The target was a phenol hydroxylase from Gammaproteobacteria, or possibly one domain of it: MMVNSNVESDEPIKQAHFVHVTGILKNKFVEFDYSIGTPTLYVELVLPFKQFRQFCIKHDVEELTTEQQHEVELDKLKWRHGQLD

The starting binder was a nanobody (VHH), numbered sequentially along its chain: QVQLQESGGGSVQPGGSLTLSCAASGYPFILLDFGWFRQAPGKENEGVAAIEGLEGDTTYADSVKGRFTISRDNAKDTVYLRMNSLKPEDTAIYYCASRRPYFSRRNDYDYWGQGTQVTVSS

In silico complex, binder last:
């Protein structure tokens, strides 16, 4: 069986990991939202500063752009009212 | 969005001292790295001093070591550059700059103030 550089890789397609810092707790912890691939599907996490740095390095994270932050905020507002158009 | 505002520039005689301030807002201050950069007329922008990392590690350009001190005050969200023994060669526009070091694609200093003029002349 021949394998060449243009054939589908055995490695999974890597999705972007997003981190959005939302606050600092007690000057010791970073509060942040974490998502993979889809910024609106996030979990809320809290880590000490050192562990936050290690987490960001481990996952090769990206921060949300201003547009993505806006999209996340608009998604939260849809819970209150239906979509208007 | 990180916003930076410098102050404290001015004119001073050789051997004098000045302290520059940089007020930061728009992002949690403790998570930011800061640097001071300067640009003299007709010259390229150069790094002067930086305060980086969780421990506040400082670095300095060789031309200012022993004369300049960078510091930060996390309670006031302010970074300082104390400049002693100023020389005419230190004449430049000084810029405060910042970065968010915890992201793989944001290693460069992306946020810049408007600059403050420092003039050293007799």
């Amino acid at each position: 069986m021949m394998v060449n550089s243009n054939v589908e890789s055995d490695e999974p397609i890597k999705q972007a990991h997003f981190v959005h810092v939302t606050g600092i707790l007690k000057n010791k912890f970073v509060e942040f939202d974490y998502s993979i691939g889809t910024p609106t599907l996030y979990v809320e996490l809290v880590l000490p500063f050192k562990q936050f740095r290690q987490f960001c390095i481990k996952h090769d994270v990206e921060e949300l752009t201003t547009e993505q932050q806006h999209e996340v905020e608009l998604d939260k507002l849809k819970w209150r009212h239906g979509q208007l158009d | 969005q990180v916003q930076l505002q410098e102050s404290g520039g001015g004119s001073v005689q050789p051997g004098g001292s000045l302290t520059l301030s940089c007020a930061a807002s728009g992002y949690p201050f403790i998570l930011l790295d800061f640097g001071w950069f300067r640009q003299a007329p007709g010259k390229e922008n150069e790094g002067v001093a930086a305060i980086e990392g969780l421990e506040g590690d400082t670095t300095y350009a060789d031309s200012v070591k022993g004369r300049f001190t960078i510091s930060r005050d996390n309670a006031k969200d302010t970074v300082y550059l104390r400049m002693n023994s100023l020389k005419p060669e230190d004449t430049a526009i000084y810029y405060c700059a910042s970065r968010r070091p915890y992201f793989s694609r944001r290693n460069d200093y992306d946020y810049w103030g408007q600059g403050t003029q420092v003039t050293v002349s007799s």

The site on the target combined strand residues (V19, V21 to I24 and V30), a helical face running from F49 to I57, and loop residues including D60, V61 and E63. All structures and effects described here were computed, not measured.

At the start, the binder's CDR1 lay against the strands and F49, while L54 of CDR2 touched the helix. In CDR3, Y102 rested on the helix, F103 reached the loop, and R100 formed a salt bridge with target E63. Each variant was compared with its parent, the best design up to that point.

Consider first L31F. It was predicted to hurt binding. In the parent, this CDR1 leucine sat among target V21, I24, V30 and F49, but with phenylalanine the complex could not be modelled reliably. Both side chains are hydrophobic, so the rigid, larger ring may simply have been the wrong shape.

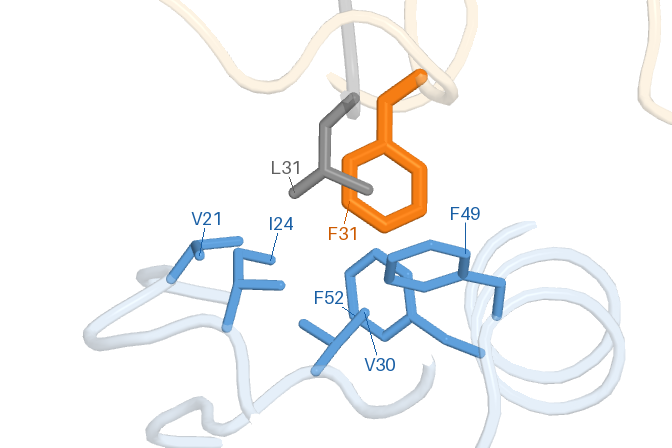
L31F near target V21, I24, V30 and F49, with the old side chain gray, the new one orange and target residues blue. Throughout, dashed lines are the polar contacts of just the one model drawn; only those that persist from model to model count as bonds in the text.

Once Y27G+R100N+Y102G+S104T was introduced, binding was expected to decrease. The variant removed the rings that met target V21 and the helix, along with the positive charge paired with E63. No dependable binding arrangement emerged, and the loss could not be assigned to any one change.

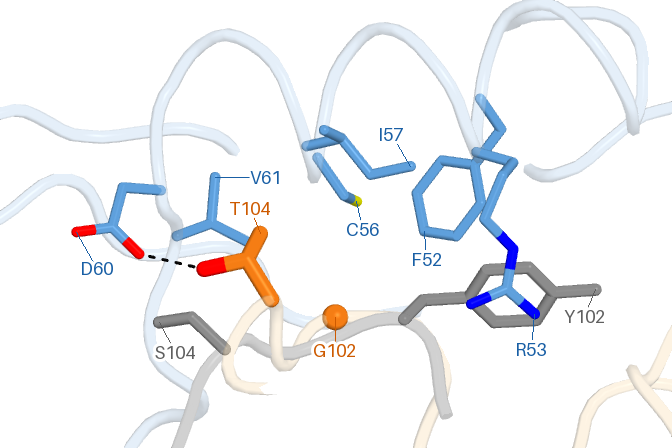
Y102G and S104T near target F52, R53, C56, D60 and V61.

In the presence of I30P+L31I+Y102R+S104R, predicted binding was diminished, and the binder's placement was again uncertain. Proline may have constrained CDR1 where I30 had touched target I24 and F49. Arginine at 102 could also have been repelled by target R53, though neither idea was tested separately.

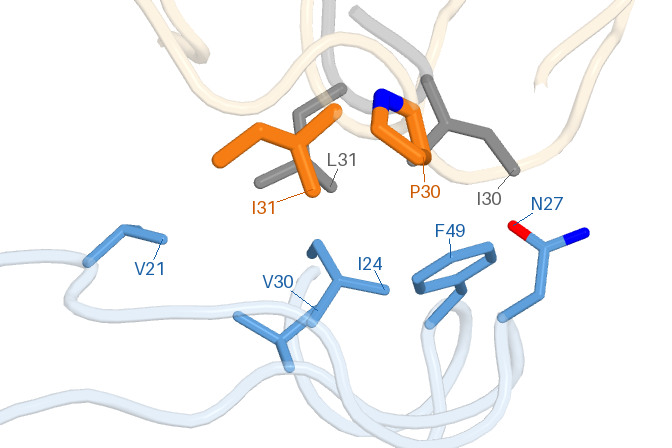
L31I and I30P near target V21, I24, V30 and F49.

L31F+S104R appeared in the model to impair binding, leaving no trustworthy contacts to inspect. The binder's S104 had only grazed target D60 and V61. An arginine there might have paired with the aspartate, but it did not rescue the phenylalanine at 31.

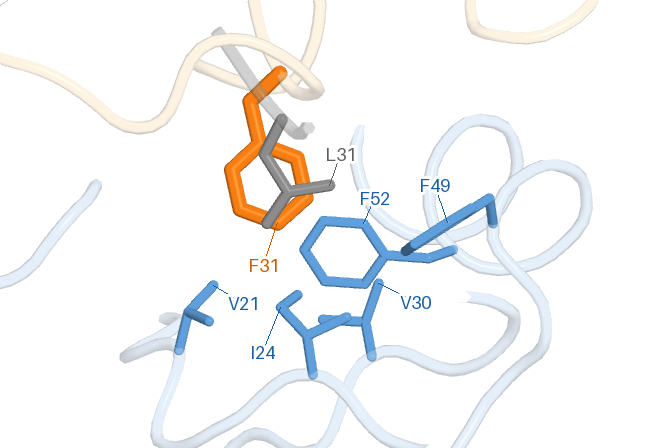
L31F near target V21, I24, V30, F49 and F52.

In this model, L31Q left the binder worse at binding the target, with no well-defined position on it. Glutamine is close to leucine in size, but its amide would find few hydrogen-bond partners among four nonpolar side chains. Together with L31F, this suggested that both shape and hydrophobicity mattered here.

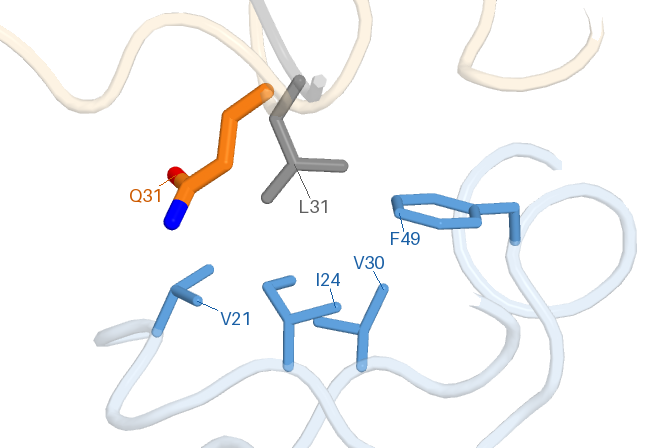
L31Q near target V21, I24, V30 and F49.

I30L+R100G+F103Y+Y109G rendered the binder less potent in the prediction. Glycine at 100 could not form the salt bridge, and tyrosine added a hydroxyl to the ring that had met target V19 and V61 to E63. Y109 had made no lasting contact. The modelled complex was too uncertain to separate these effects.

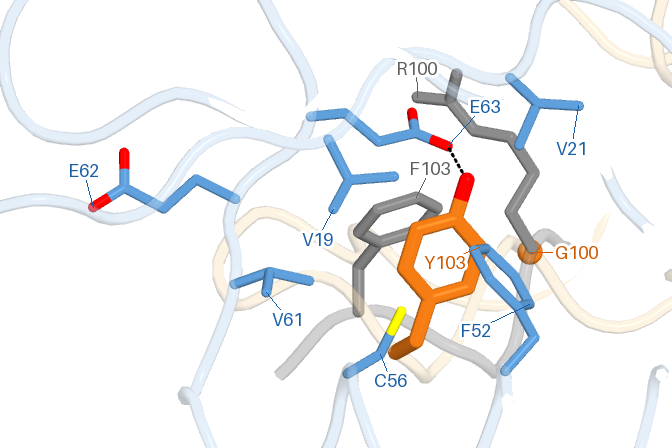
F103Y and R100G near target V19, V61, E62 and E63.

Next came L54A, which was predicted to leave binding about the same. The CDR2 leucine had leaned on target F49 and K50, whereas alanine only brushed F49 and R53. That packing apparently contributed little, and the parent was retained.

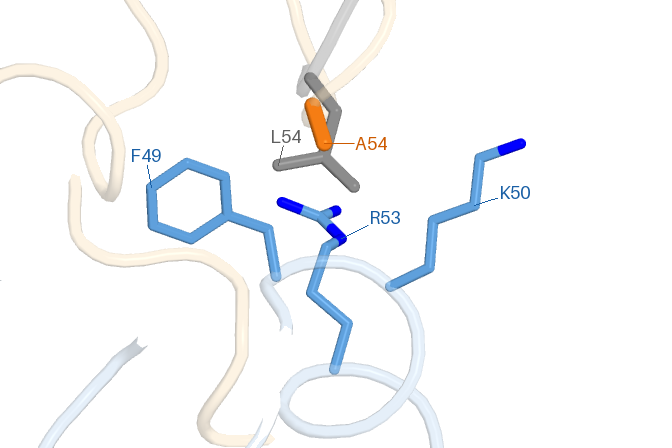
L54A near target F49, K50 and R53.

With P28F in place, binding was expected to increase. The CDR1 proline had touched only target I24, but phenylalanine extended along V21, T22, G23 and I24. Glycine has no side chain, so G23 probably offered an open surface for a flat ring to cover. This variant became the parent.

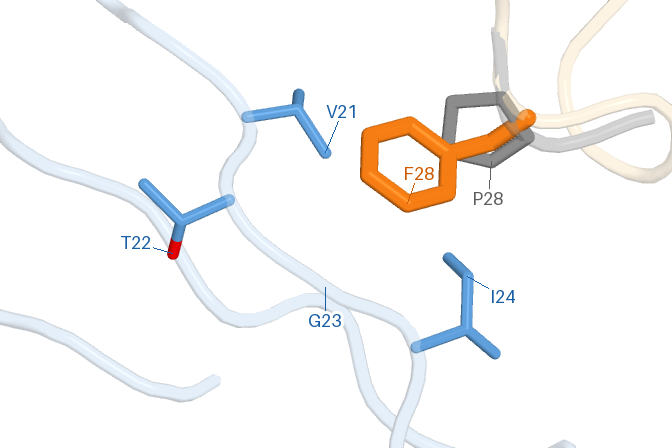
P28F near target V21, T22, G23 and I24.

In the presence of P101A+F103L, predicted binding was greatly enhanced. The binder's P101 had made no stable contact, whereas A101 formed a backbone hydrogen bond to target R53. Leucine at 103 kept the contacts with V61 and E63 and gave up E62. Elsewhere, binder Y27 gained a hydrogen bond to E63, while F28 lost touch with target T22 and L31 with F49. Removing proline may have let CDR3 settle differently, but the two changes were not separated. Both were carried forward.

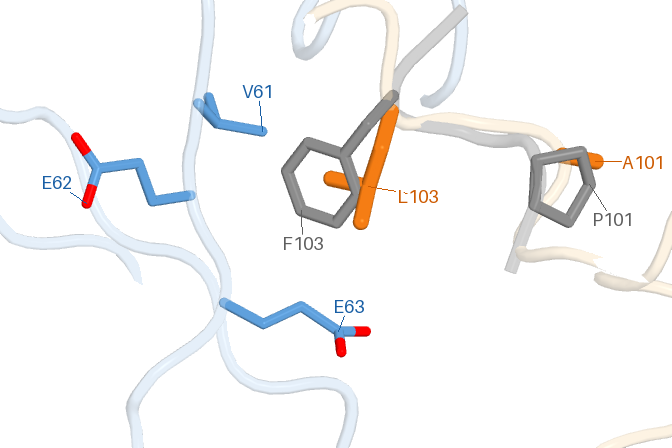
F103L and P101A, shown with target V61, E62 and E63.

Y27V appeared to impair modelled binding severely. The CDR1 tyrosine had donated a hydrogen bond to target E63, while the short, nonpolar valine made no consistent contact. Binder Y102 also lost contact with R53, and L103 with E63, so the tyrosine may have helped to seat CDR3 as well.

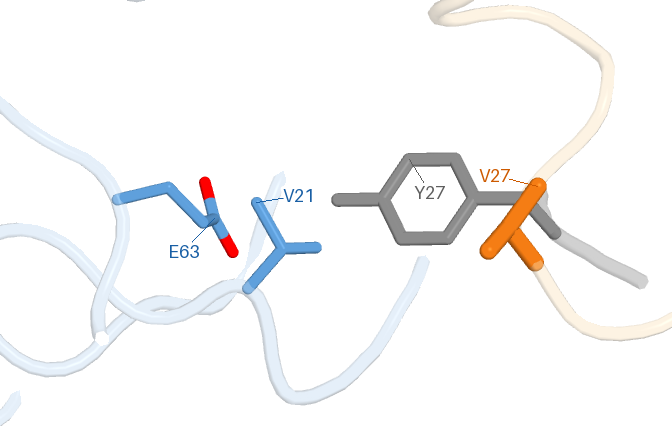
Y27V near target V21 and E63.

In this model, Y102V left the binder worse at binding. Tyrosine had packed against target F52, R53, C56 and E63, and by now also hydrogen-bonded to E63. Valine touched only R53, C56 and I57, and the hydrogen bonds from binder Y27 and A101 disappeared. Target R53 gained a salt bridge with binder E52 and a backbone hydrogen bond with binder G53, but these evidently did not compensate. The position seemed to need a side chain large enough to span helix and loop.

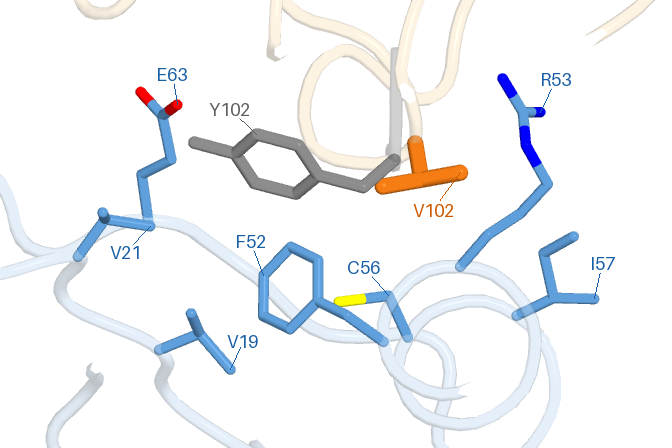
Y102V near target F52, R53, C56, I57 and E63.

F28Y+R100T+Y102I+L103Y rendered the binder far less potent in the prediction. Y28 kept the strand contacts and added hydrogen bonds to the backbone of target T22 and G23. However, T100 lost the salt bridge, I102 retained only F52 and E63, and Y103 scarcely reached E63. The binder's A101 also lost its bond to R53. The weakened CDR3 contacts probably outweighed any gain in CDR1.

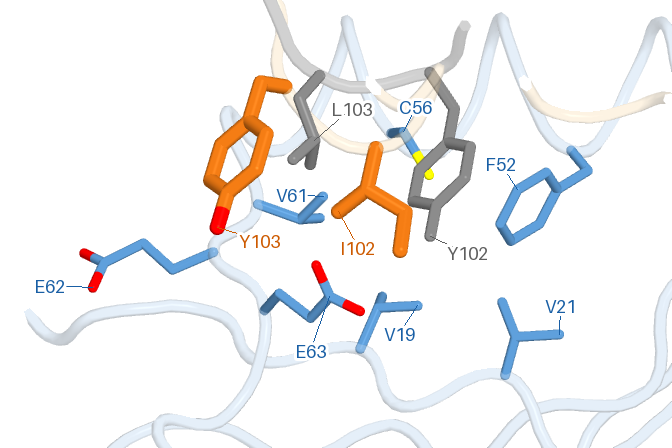
Y102I and L103Y near target F52, C56, V61 and E63.

The following variant, S104H, made no appreciable difference to predicted binding. In this parent the serine rested against target I57, and histidine did the same, so its ring found no new partner. Binder Y102 lost its contact with R53 at no evident cost. The parent was kept.

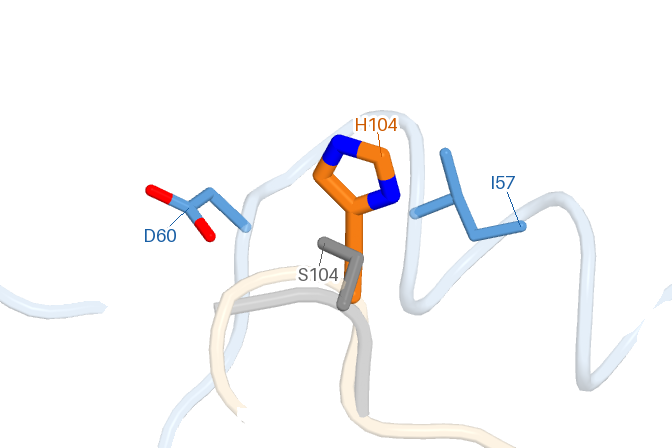
S104H near target I57 and D60.

Once D33N+G53A+Y102W+S104R was introduced, binding was expected to increase. Tryptophan at 102 kept the tyrosine's packing partners and added target V19, V21 and V61, joining strand, helix and loop. In CDR2, the new methyl group of A53 met target F49, which binder L31 also regained. N33, like the aspartate before it, made no persistent contact, and R104 only skimmed I57 and D60.

The gain came despite the loss of both tyrosine hydrogen bonds to E63, of binder I30's contact with F49, and of L103's with E63. The broad indole ring was a plausible cause, although no variant isolated it. All four changes passed into the new parent.

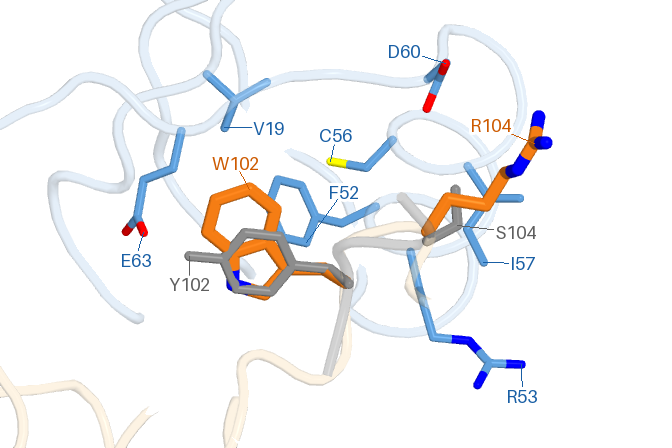
Y102W and S104R near target V19, F52, R53, C56, I57, D60 and E63.

In the presence of R104N, predicted binding was essentially unaffected. Asparagine packed against target I57 and hydrogen-bonded to D60, both of which arginine had hardly touched. A bond at the rim may gain little over bonds to water. The result also suggested that arginine was not essential here, though it stayed in the parent.

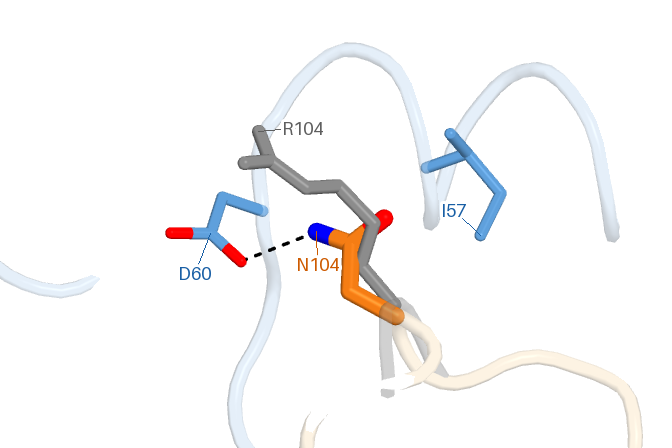
R104N near target I57 and D60.

R100V appeared in the model to impair binding sharply. Arginine had both packed against target E63 and paired with its charge, whereas valine was uncharged and almost out of reach. Binder A53 also lost contact with F49. As a single change, this was the clearest evidence for the value of the arginine.

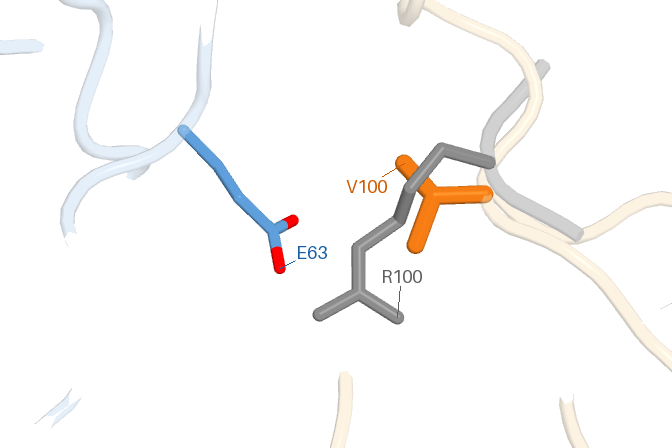
R100V near target E63.

In this model, I30W+R100N left the binder much worse at binding. Tryptophan kept the isoleucine's contacts with target I24 and N27 and added target K28 and F49. Asparagine still hydrogen-bonded to E63, but without a salt bridge. Given R100V, the likely reading was that a neutral bond could not replace the charge pair, although the tryptophan may have contributed to the loss.

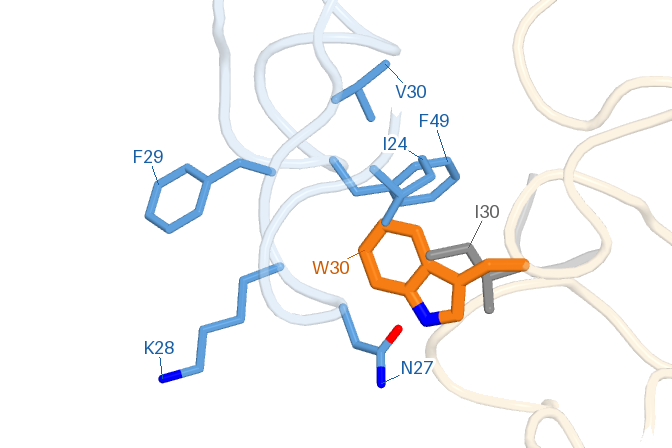
I30W near target I24, N27, K28 and F49.

The best design overall carried P28F+D33N+G53A+P101A+Y102W+F103L+S104R. It was predicted to bind far better than the starting nanobody, through a confidently modelled interface.

Its sequence was: QVQLQESGGGSVQPGGSLTLSCAASGYFFILLNFGWFRQAPGKENEGVAAIEALEGDTTYADSVKGRFTISRDNAKDTVYLRMNSLKPEDTAIYYCASRRAWLRRRNDYDYWGQGTQVTVSS

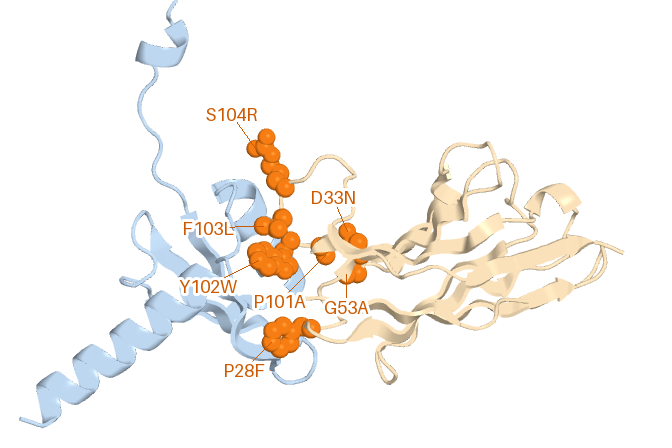
The final complex, with the target pale blue, the binder pale orange and side chains that differ from the start as orange spheres.

For this target, the predictions favored broad hydrophobic coverage together with one charge pair. In CDR1, that meant phenylalanine at 28 over target V21, G23 and I24, and leucine at 31 among V21, I24, V30 and F49. In CDR3, it meant arginine at 100 against target E63 and a large aromatic at 102, with tryptophan reaching from the strand across the helix to the loop. Alanine at 101 and leucine at 103 were favored as a pair, and the best design also placed a small alanine at 53 against target F49. Positions 54 and 104 tolerated the single changes tried.

The predictions argued against phenylalanine or glutamine at 31, a neutral residue at 100, and a smaller side chain at 102. They also disfavored trimming the binder's Y27, though that was isolated only while it bonded to E63. Extra hydrogen bonds or contacts elsewhere did not make up for weakening these central positions.